Designing a nanobody against a head decoration protein

The target is a head decoration protein from Mycolicibacterium peregrinum. The binding site consists mostly of loops, with a helical patch and a little strand alongside, and the binder is a nanobody of 124 residues.

Target sequence: MSTDISVRSSSYQVEDRSWLVGTHGVDITPGITLDISKFTVVNGYIKSGQPLGKITATGLYGPYDNALSNGQEVCAGLLFSSVRAVDANGTALVKVGGARFIHGLVNTAKLPAAVDATGKADLPLIVWL

Starting nanobody: QVQLVESGGGLVQAGDSLTLSCAASGRTFSLKRMGWFRQHPGKEREFVASIRLIAGKTYYADSVKGRFTISRDDVKNMVYLQMNSLKPEDTAVYYCAAALNLYGWKNPEYYDYWGQGTQVTVSS

Predicted starting complex, target first:
Amino acid sequence: MSTDISVRSSSYQVEDRSWLVGTHGVDITPGITLDISKFTVVNGYIKSGQPLGKITATGLYGPYDNALSNGQEVCAGLLFSSVRAVDANGTALVKVGGARFIHGLVNTAKLPAAVDATGKADLPLIVWL
Amino acid sequence: QVQLVESGGGLVQAGDSLTLSCAASGRTFSLKRMGWFRQHPGKEREFVASIRLIAGKTYYADSVKGRFTISRDDVKNMVYLQMNSLKPEDTAVYYCAAALNLYGWKNPEYYDYWGQGTQVTVSS
């Protein structure tokens, strides 16, 4: 393996998908593009389980927020895998590819951000445990 | 395939309360959202209130927030607009509207079905 594992400006992200119960729905996770400017990036990543909303004007995804009126007010799924949101210099990226989880079982206590009753109603194929 | 019928309009005095009702019939299980718009003479329809039918989340125009309350009765397929502390500037034709989607809750172009309207007149 020729990767430089000594780079200290980038941490190894161990995927923490503890919010996912079982493996139901993991093989049908539609691809998305995140608008990084809409997120608060922590340690260079956006964590899996982050609730998402689609911005209707651009087709990009930001955080779910039911107070908005640009499309983000509808919960469109949970970020399936954590994504790196910064470049090697720590500068925020603009757009990053990801996948949204839309079907399966979720341990709500393990999510990185809460999903309110309105957002849960937007995802009828998810069972919230 | 959805019909909307408003009722409850009329003439009231400033400070009074009034309840509008909207009865939905037809293929109502496909509806995602219902709302109220109003049209002042010579103006375009403006948003008043809306409700997501499954989740119950409500939205209000700033001009009516704190005075108007939207609610629903799923058994009767009814949506209500409770209007308190009415002002002469609330005088308008009030329209019930329904949508097959959740997007654009304050934009009349995103509503698929409309009632005929009911007149509300608030005298000073």
């Amino acid at each position: 393996m020729s990767t430089d594992i000594s780079v200290r400006s980038s941490s190894y992200q161990v995927e923490d998908r503890s919010w996912l119960v079982g493996t139901h729905g993991v093989d049908i996770t539609p691809g998305i593009t995140l608008d990084i400017s809409k997120f608060t990036v922590v340690n260079g990543y956006i964590k899996s389980g982050q609730p998402l909303g689609k911005i209707t004007a651009t087709g990009l995804y930001g955080p779910y927020d039911n107070a908005l009126s640009n499309g983000q007010e509808v919960c469109a799924g949970l970020l399936f895998s954590s994504v790196r949101a910064v470049d090697a210099n720590g500068t925020a990226l603009v757009k990053v590819g990801g996948a949204r989880f839309i079907h399966g079982l979720v341990n709500t206590a393990k999510l990185p951000a809460a999903v309110d009753a309105t957002g849960k109603a937007d995802l009828p194929l998810i069972v919230w445990l | 395939q959805v019909q909307l019928v408003e009722s409850g309009g009329g003439l009231v005095q400033a400070g009074d309360s009034l309840t509008l009702s909207c009865a939905a019939s037809g293929r109502t299980f496909s509806l995602k959202r219902m709302g109220w718009f109003r049209q002042h003479p010579g103006k375009e329809r403006e948003f008043v209130a809306s409700i997501r039918l499954i989740a119950g989340k409500t939205y209000y125009a700033d001009s009516v927030k704190g005075r108007f309350t939207i609610s629903r009765d799923d058994v009767k397929n009814m949506v209500y607009l409770q209007m308190n502390s009415l002002k002469p500037e609330d005088t308008a034709v009030y329209y019930c509207a329904a949508a097959l989607n959740l997007y654009g809750w304050k934009n009349p172009e995103y509503y698929d079905y409309w009632g005929q309207g009911t007149q509300v007149t608030v005298s000073s």

Residues are numbered sequentially along each chain, without an antibody numbering scheme. All structures and binding outcomes here come from computation, not from measurement. Each step makes one mutation in the running best, which is initially the starting nanobody.

Relative to the running best, is a variant with Y to W at position 103 predicted to be a tighter or a looser binder? Looser. In the nanobody's CDR3 loop, Y103 rests against the target's T56, G71 and V74. With tryptophan, the complex cannot be modelled with confidence, so its contacts are unknown. The larger double ring may fit this surface poorly, and tyrosine stays.

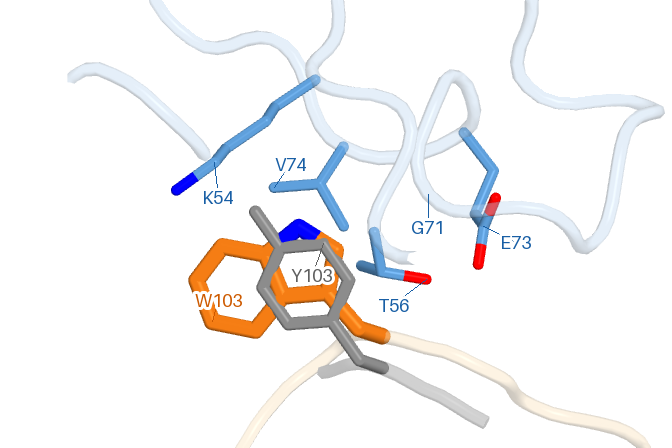
Y to W at position 103 near target K54, T56, G71, E73 and V74, with the old side chain gray, the new one orange and target residues blue. Here and below, any dashes link polar atoms that lie close in one sampled model; the discussion ignores those that don't recur across predictions.

After G to R at position 104, is the nanobody expected to attach better than before? Yes, it attaches better in the prediction. This CDR3 glycine only grazes the target's E73. Arginine lies against target T56 and N70 and hydrogen bonds to T56 and the backbone of S69, while its own backbone bonds to E73. A long side chain with a hydrogen-donating tip seems to suit these polar loops, even though the binder's L102 loses its packing against target V74. R104 is carried forward.

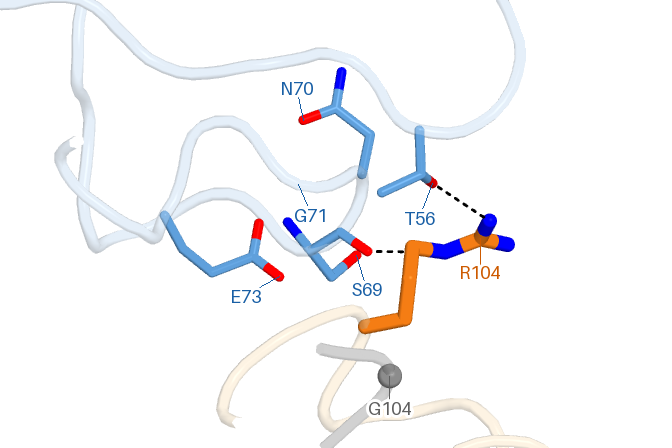
G to R at position 104, with target T56, S69, N70, G71 and E73.

With A to T at position 55, does the modelled nanobody bind more tightly or more loosely than the running best? More loosely. Both residues at this CDR2 position touch T118 in the target's helical patch, so the contacts do not explain the loss. Threonine's branched side chain may be awkward where a methyl group suffices. Alanine remains.

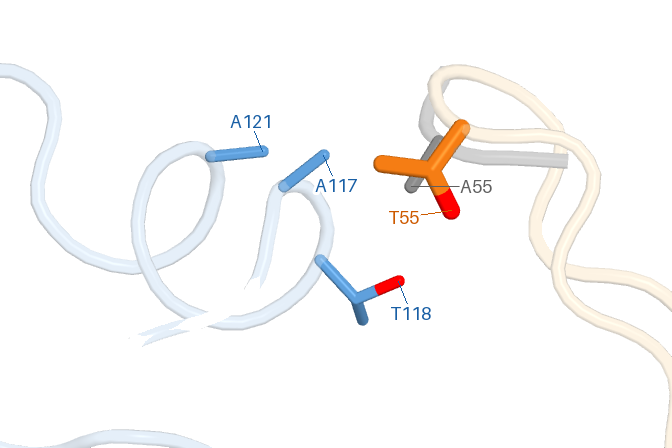
A to T at position 55, with target A117, T118 and A121.

Would Y to L at position 59 make predicted binding better or worse? Far worse. Y59, in CDR2, hydrogen bonds to the backbone of target N66, and the leucine variant yields no reliable binding arrangement. Leucine has neither the ring's reach nor a hydroxyl, so it probably cannot replace that link. The mutation is dropped.

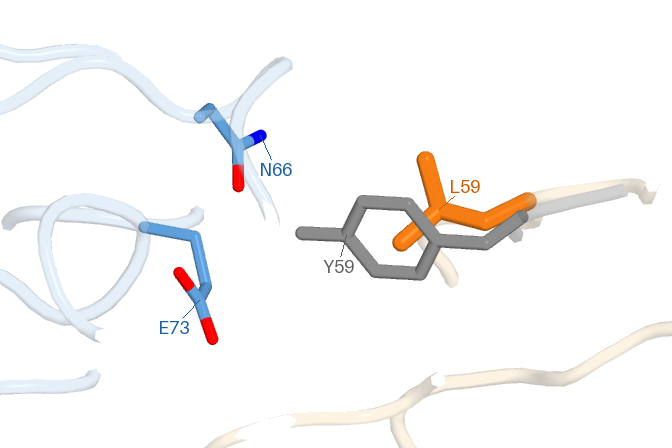
Y to L at position 59, with target N66 and E73.

Is the variant with K to S at position 106 a tighter or a looser binder in the model? Looser. The CDR3 lysine lies against target S69, which serine hardly reaches. The lost length, and perhaps the lost charge, could account for the decline. Lysine is retained.

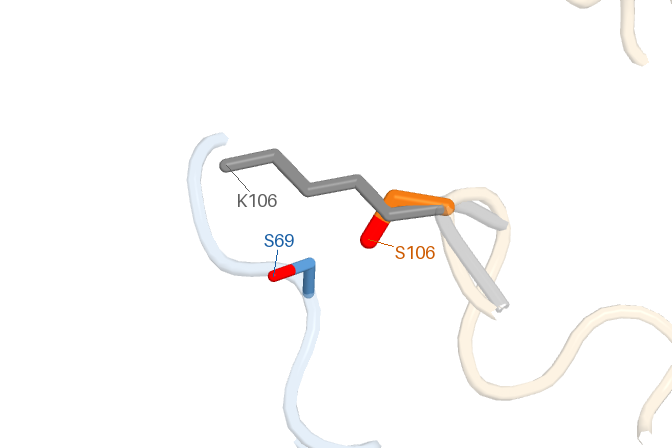
K to S at position 106, with target S69.

Does Y to G at position 103 improve the predicted attachment? No, it attaches far less well. Glycine removes the ring that covers target T56, G71 and V74, and no dependable model of the complex emerges. Since tryptophan also fares poorly, this spot appears to need a side chain of about tyrosine's size and shape. Y103 stays.

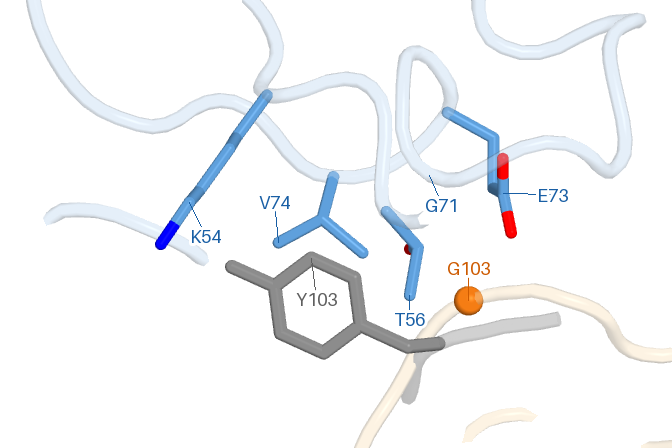
Y to G at position 103, with target K54, T56, G71, E73 and V74.

With N to D at position 107, is the nanobody expected to bind more tightly or more loosely? More tightly. Neither residue at this CDR3 position keeps a steady contact with the target, and the binder's R104 even loses its hydrogen bond to the backbone of target S69. The contacts leave the gain unexplained, though the added negative charge might influence how the loop sits. D107 joins R104 in the running best.

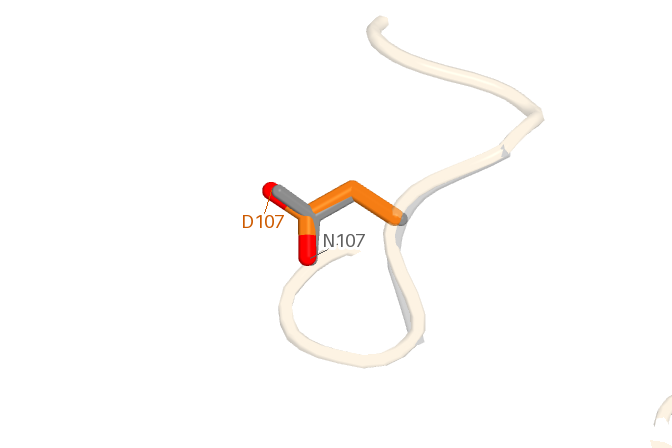
L-shaped detail aside, N to D at position 107 is shown with no target residue close enough to draw.

Would L to N at position 102 be computed to bind better or worse than the running best? Better. By now this CDR3 leucine only brushes target E73, V74 and D122, and asparagine does the same. However, the binder's R104 regains its bond to the backbone of target S69. A polar residue may be more comfortable beside acidic groups than a largely unburied leucine, or it may help the loop settle. N102 is kept.

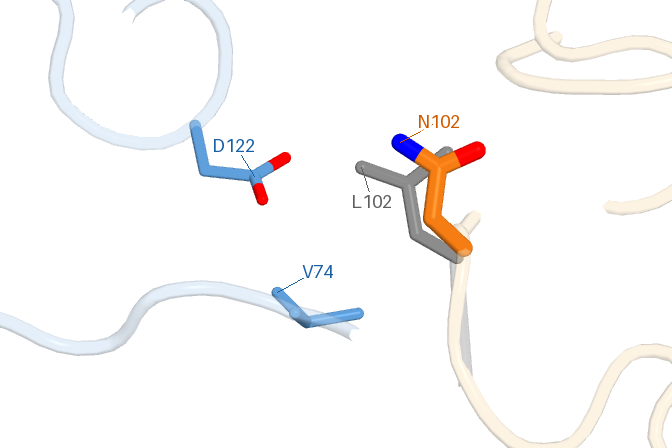
L to N at position 102, with target V74 and D122.

Does R to H at position 52 give a tighter or a looser predicted binder? Looser. From CDR2, R52 forms a salt bridge with target D122, hydrogen bonds to the backbone of E73 and leans on T118. Histidine keeps the T118 contact but offers D122 only a hydrogen bond and loses the link to E73. The binder's I54 gains contact with target A121, evidently without making up the difference. Shorter and mostly uncharged, histidine seems unable to join the helix and loop as arginine does, so R52 stays.

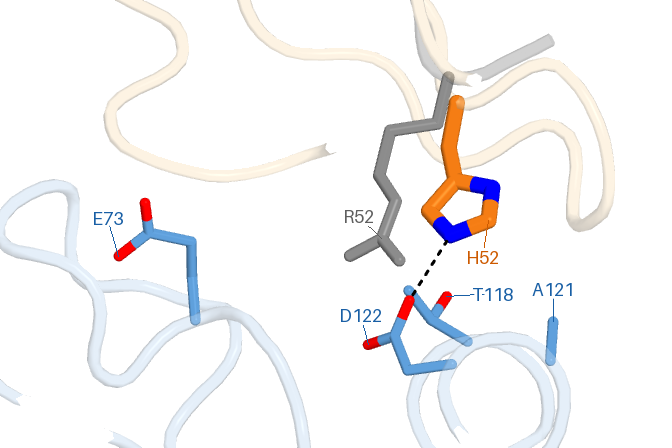
R to H at position 52, with target E73, T118, A121 and D122.

After K to Y at position 106, does the modelled nanobody attach better than before? No, it attaches far less well. Tyrosine still meets target S69, but the binder's K57 loses contact with target T118, and its R104 loses the bond to the S69 backbone. The rigid ring may shift the whole nanobody. Together with the serine result, this suggests a preference for lysine's flexible length or its charge. K106 remains.

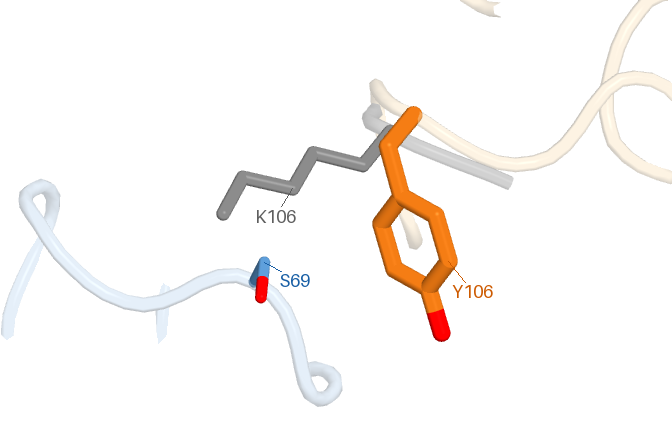
K to Y at position 106, with target S69.

With T to P at position 58, is binding predicted to be tighter or looser? Neither; it is about the same. This CDR2 position has no lasting target contact with either residue. Proline restricts the backbone, apparently at little cost or benefit here, and the running best keeps threonine.

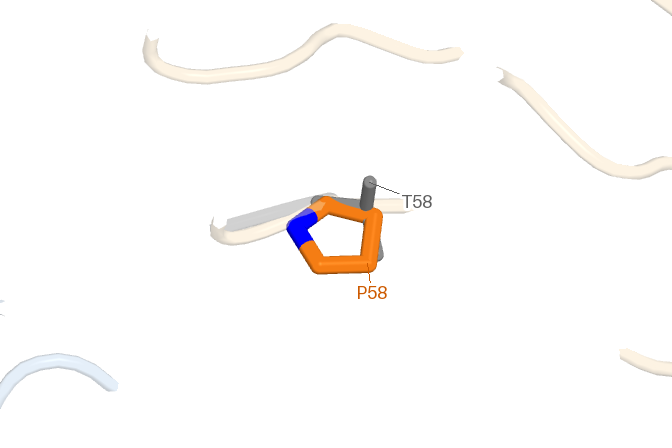
T to P at position 58, with no target residue close enough to draw.

Would P to E at position 108 be expected to bind better or worse? Neither; the prediction is about level. Neither proline nor glutamate at this CDR3 position engages the target steadily. The gain from aspartate next door therefore does not seem to reflect a general benefit from negative charge. Proline stays.

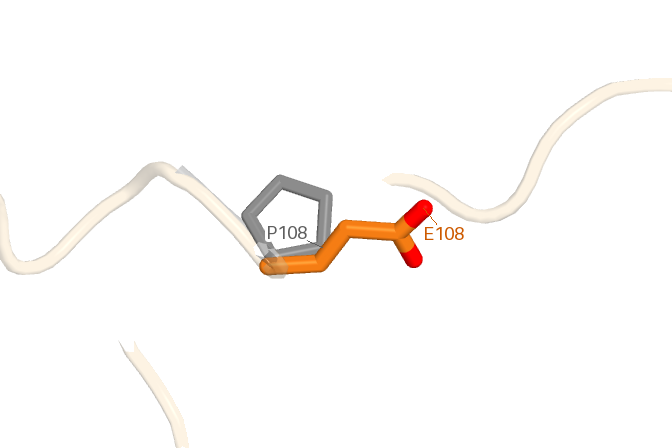
P to E at position 108, with no target residue close enough to draw.

Relative to the running best, is the variant with R to Y at position 104 modelled as a tighter or a looser binder? Far looser. Tyrosine preserves the hydrogen bonds to target T56 and E73, lies against T56, S69 and N70, and bonds to the backbone of N70 in place of S69. The backbone of the binder's W105 also gains a bond to S69. These contacts do not account for so large a drop. Arginine's flexibility, or its positive charge near the acidic E73, may be what matters, and R104 is retained.

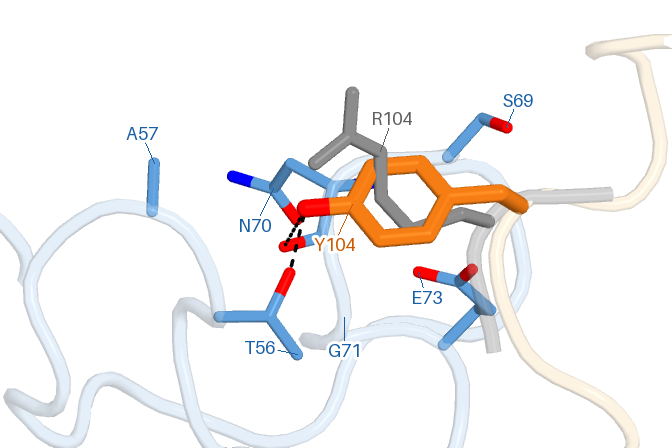
R to Y at position 104, with target T56, A57, S69, N70, G71 and E73.

Does Y to W at position 59 improve the computed attachment? No, it attaches less well. In the running best, Y59 both bonds to the backbone of target N66 and nestles against that residue. Tryptophan keeps the bond but not the close fit, and the binder's R52 loses its contacts with target T118 and the E73 backbone. The smaller penalty than with leucine suggests that the hydrogen bond matters, while extra bulk may disturb R52. Tyrosine stays.

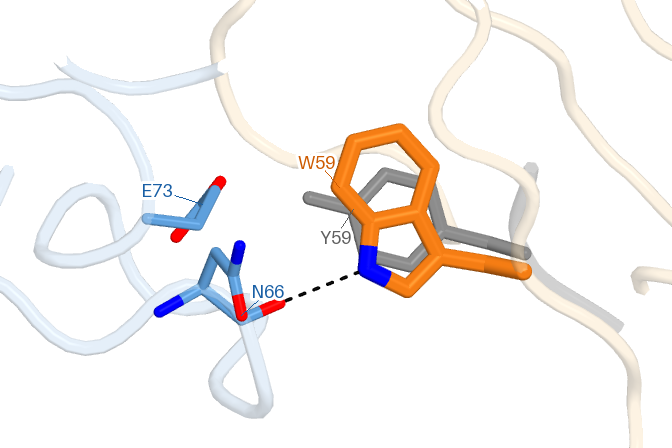
Y to W at position 59, with target N66 and E73.

With R to G at position 104, restoring the original residue, is the nanobody predicted to bind more tightly or more loosely? More loosely. The backbone bond to target E73 survives, but the contacts with T56, S69 and N70 disappear, and the binder's K57 picks up a contact with target N66. Arginine thus still helps alongside N102 and D107, and it is kept. Glycine costs less than tyrosine, which suggests that an ill-suited side chain here is more harmful than none.

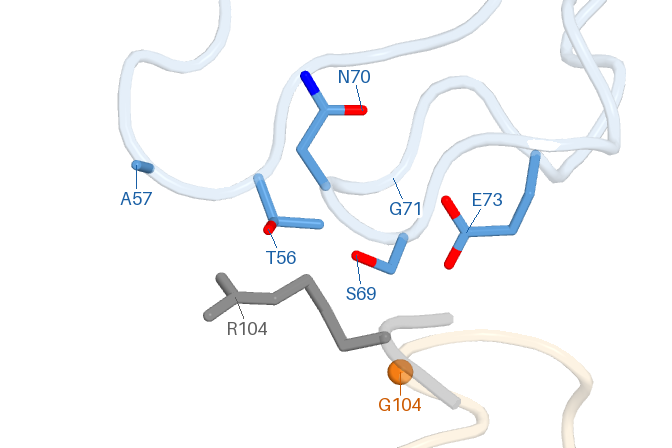
R to G at position 104, with target T56, A57, S69, N70, G71 and E73.

Would W to L at position 105 make predicted binding better or worse? Far worse. W105, in CDR3, spreads across target L68, S69 and E73 and hydrogen bonds to the backbone of L68. Leucine makes only glancing contact with L68 and E73, and the binder's K57 loses touch with target T118. Being hydrophobic is apparently not enough without tryptophan's broad ring and its NH donor. W105 remains.

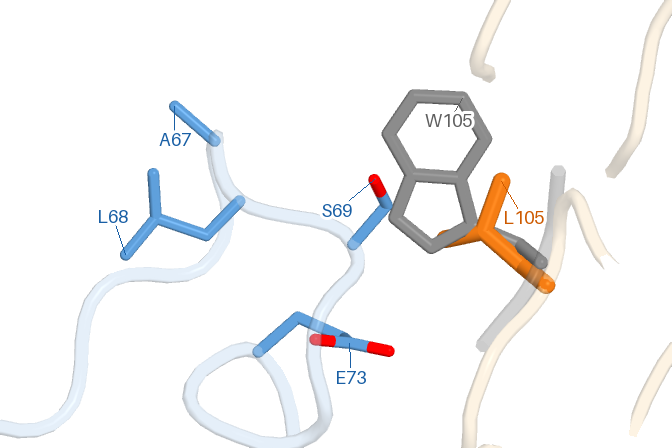
W to L at position 105, with target A67, L68, S69 and E73.

The best design overall carries G to R at position 104, N to D at position 107 and L to N at position 102. It is predicted to bind far better than the starting nanobody, with a confidently modelled interface.

Final nanobody: QVQLVESGGGLVQAGDSLTLSCAASGRTFSLKRMGWFRQHPGKEREFVASIRLIAGKTYYADSVKGRFTISRDDVKNMVYLQMNSLKPEDTAVYYCAAALNNYRWKDPEYYDYWGQGTQVTVSS

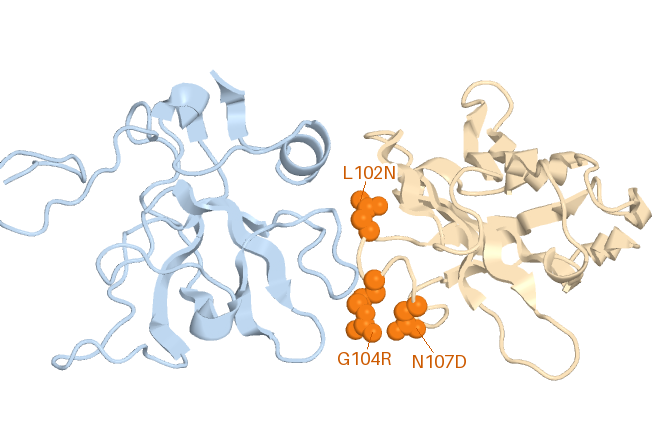
The whole final complex, with the target pale blue, the nanobody pale orange and the side chains that differ from the start as orange spheres.

Against this target, the predictions favor a CDR3 that covers the loops and hydrogen bonds to their backbone. That means tyrosine at binder position 103 over target T56, G71 and V74, arginine at 104 reaching T56, S69 and N70, tryptophan at 105 along L68, S69 and E73, and lysine at 106 beside S69. In CDR2, they favor arginine at 52 for the salt bridge to target D122, tyrosine at 59 for the N66 backbone, and a small alanine at 55, which meets target T118 along with the binder's K57.

At the edge of the interface, the predictions prefer polar asparagine at binder position 102 and acidic aspartate at 107, while the mutations tried at 58 and 108 matter little. They disfavor shortening the side chains that carry the interface, enlarging either tyrosine to tryptophan, putting threonine at 55, or replacing the flexible, positively charged residues at 104 and 106 with tyrosine.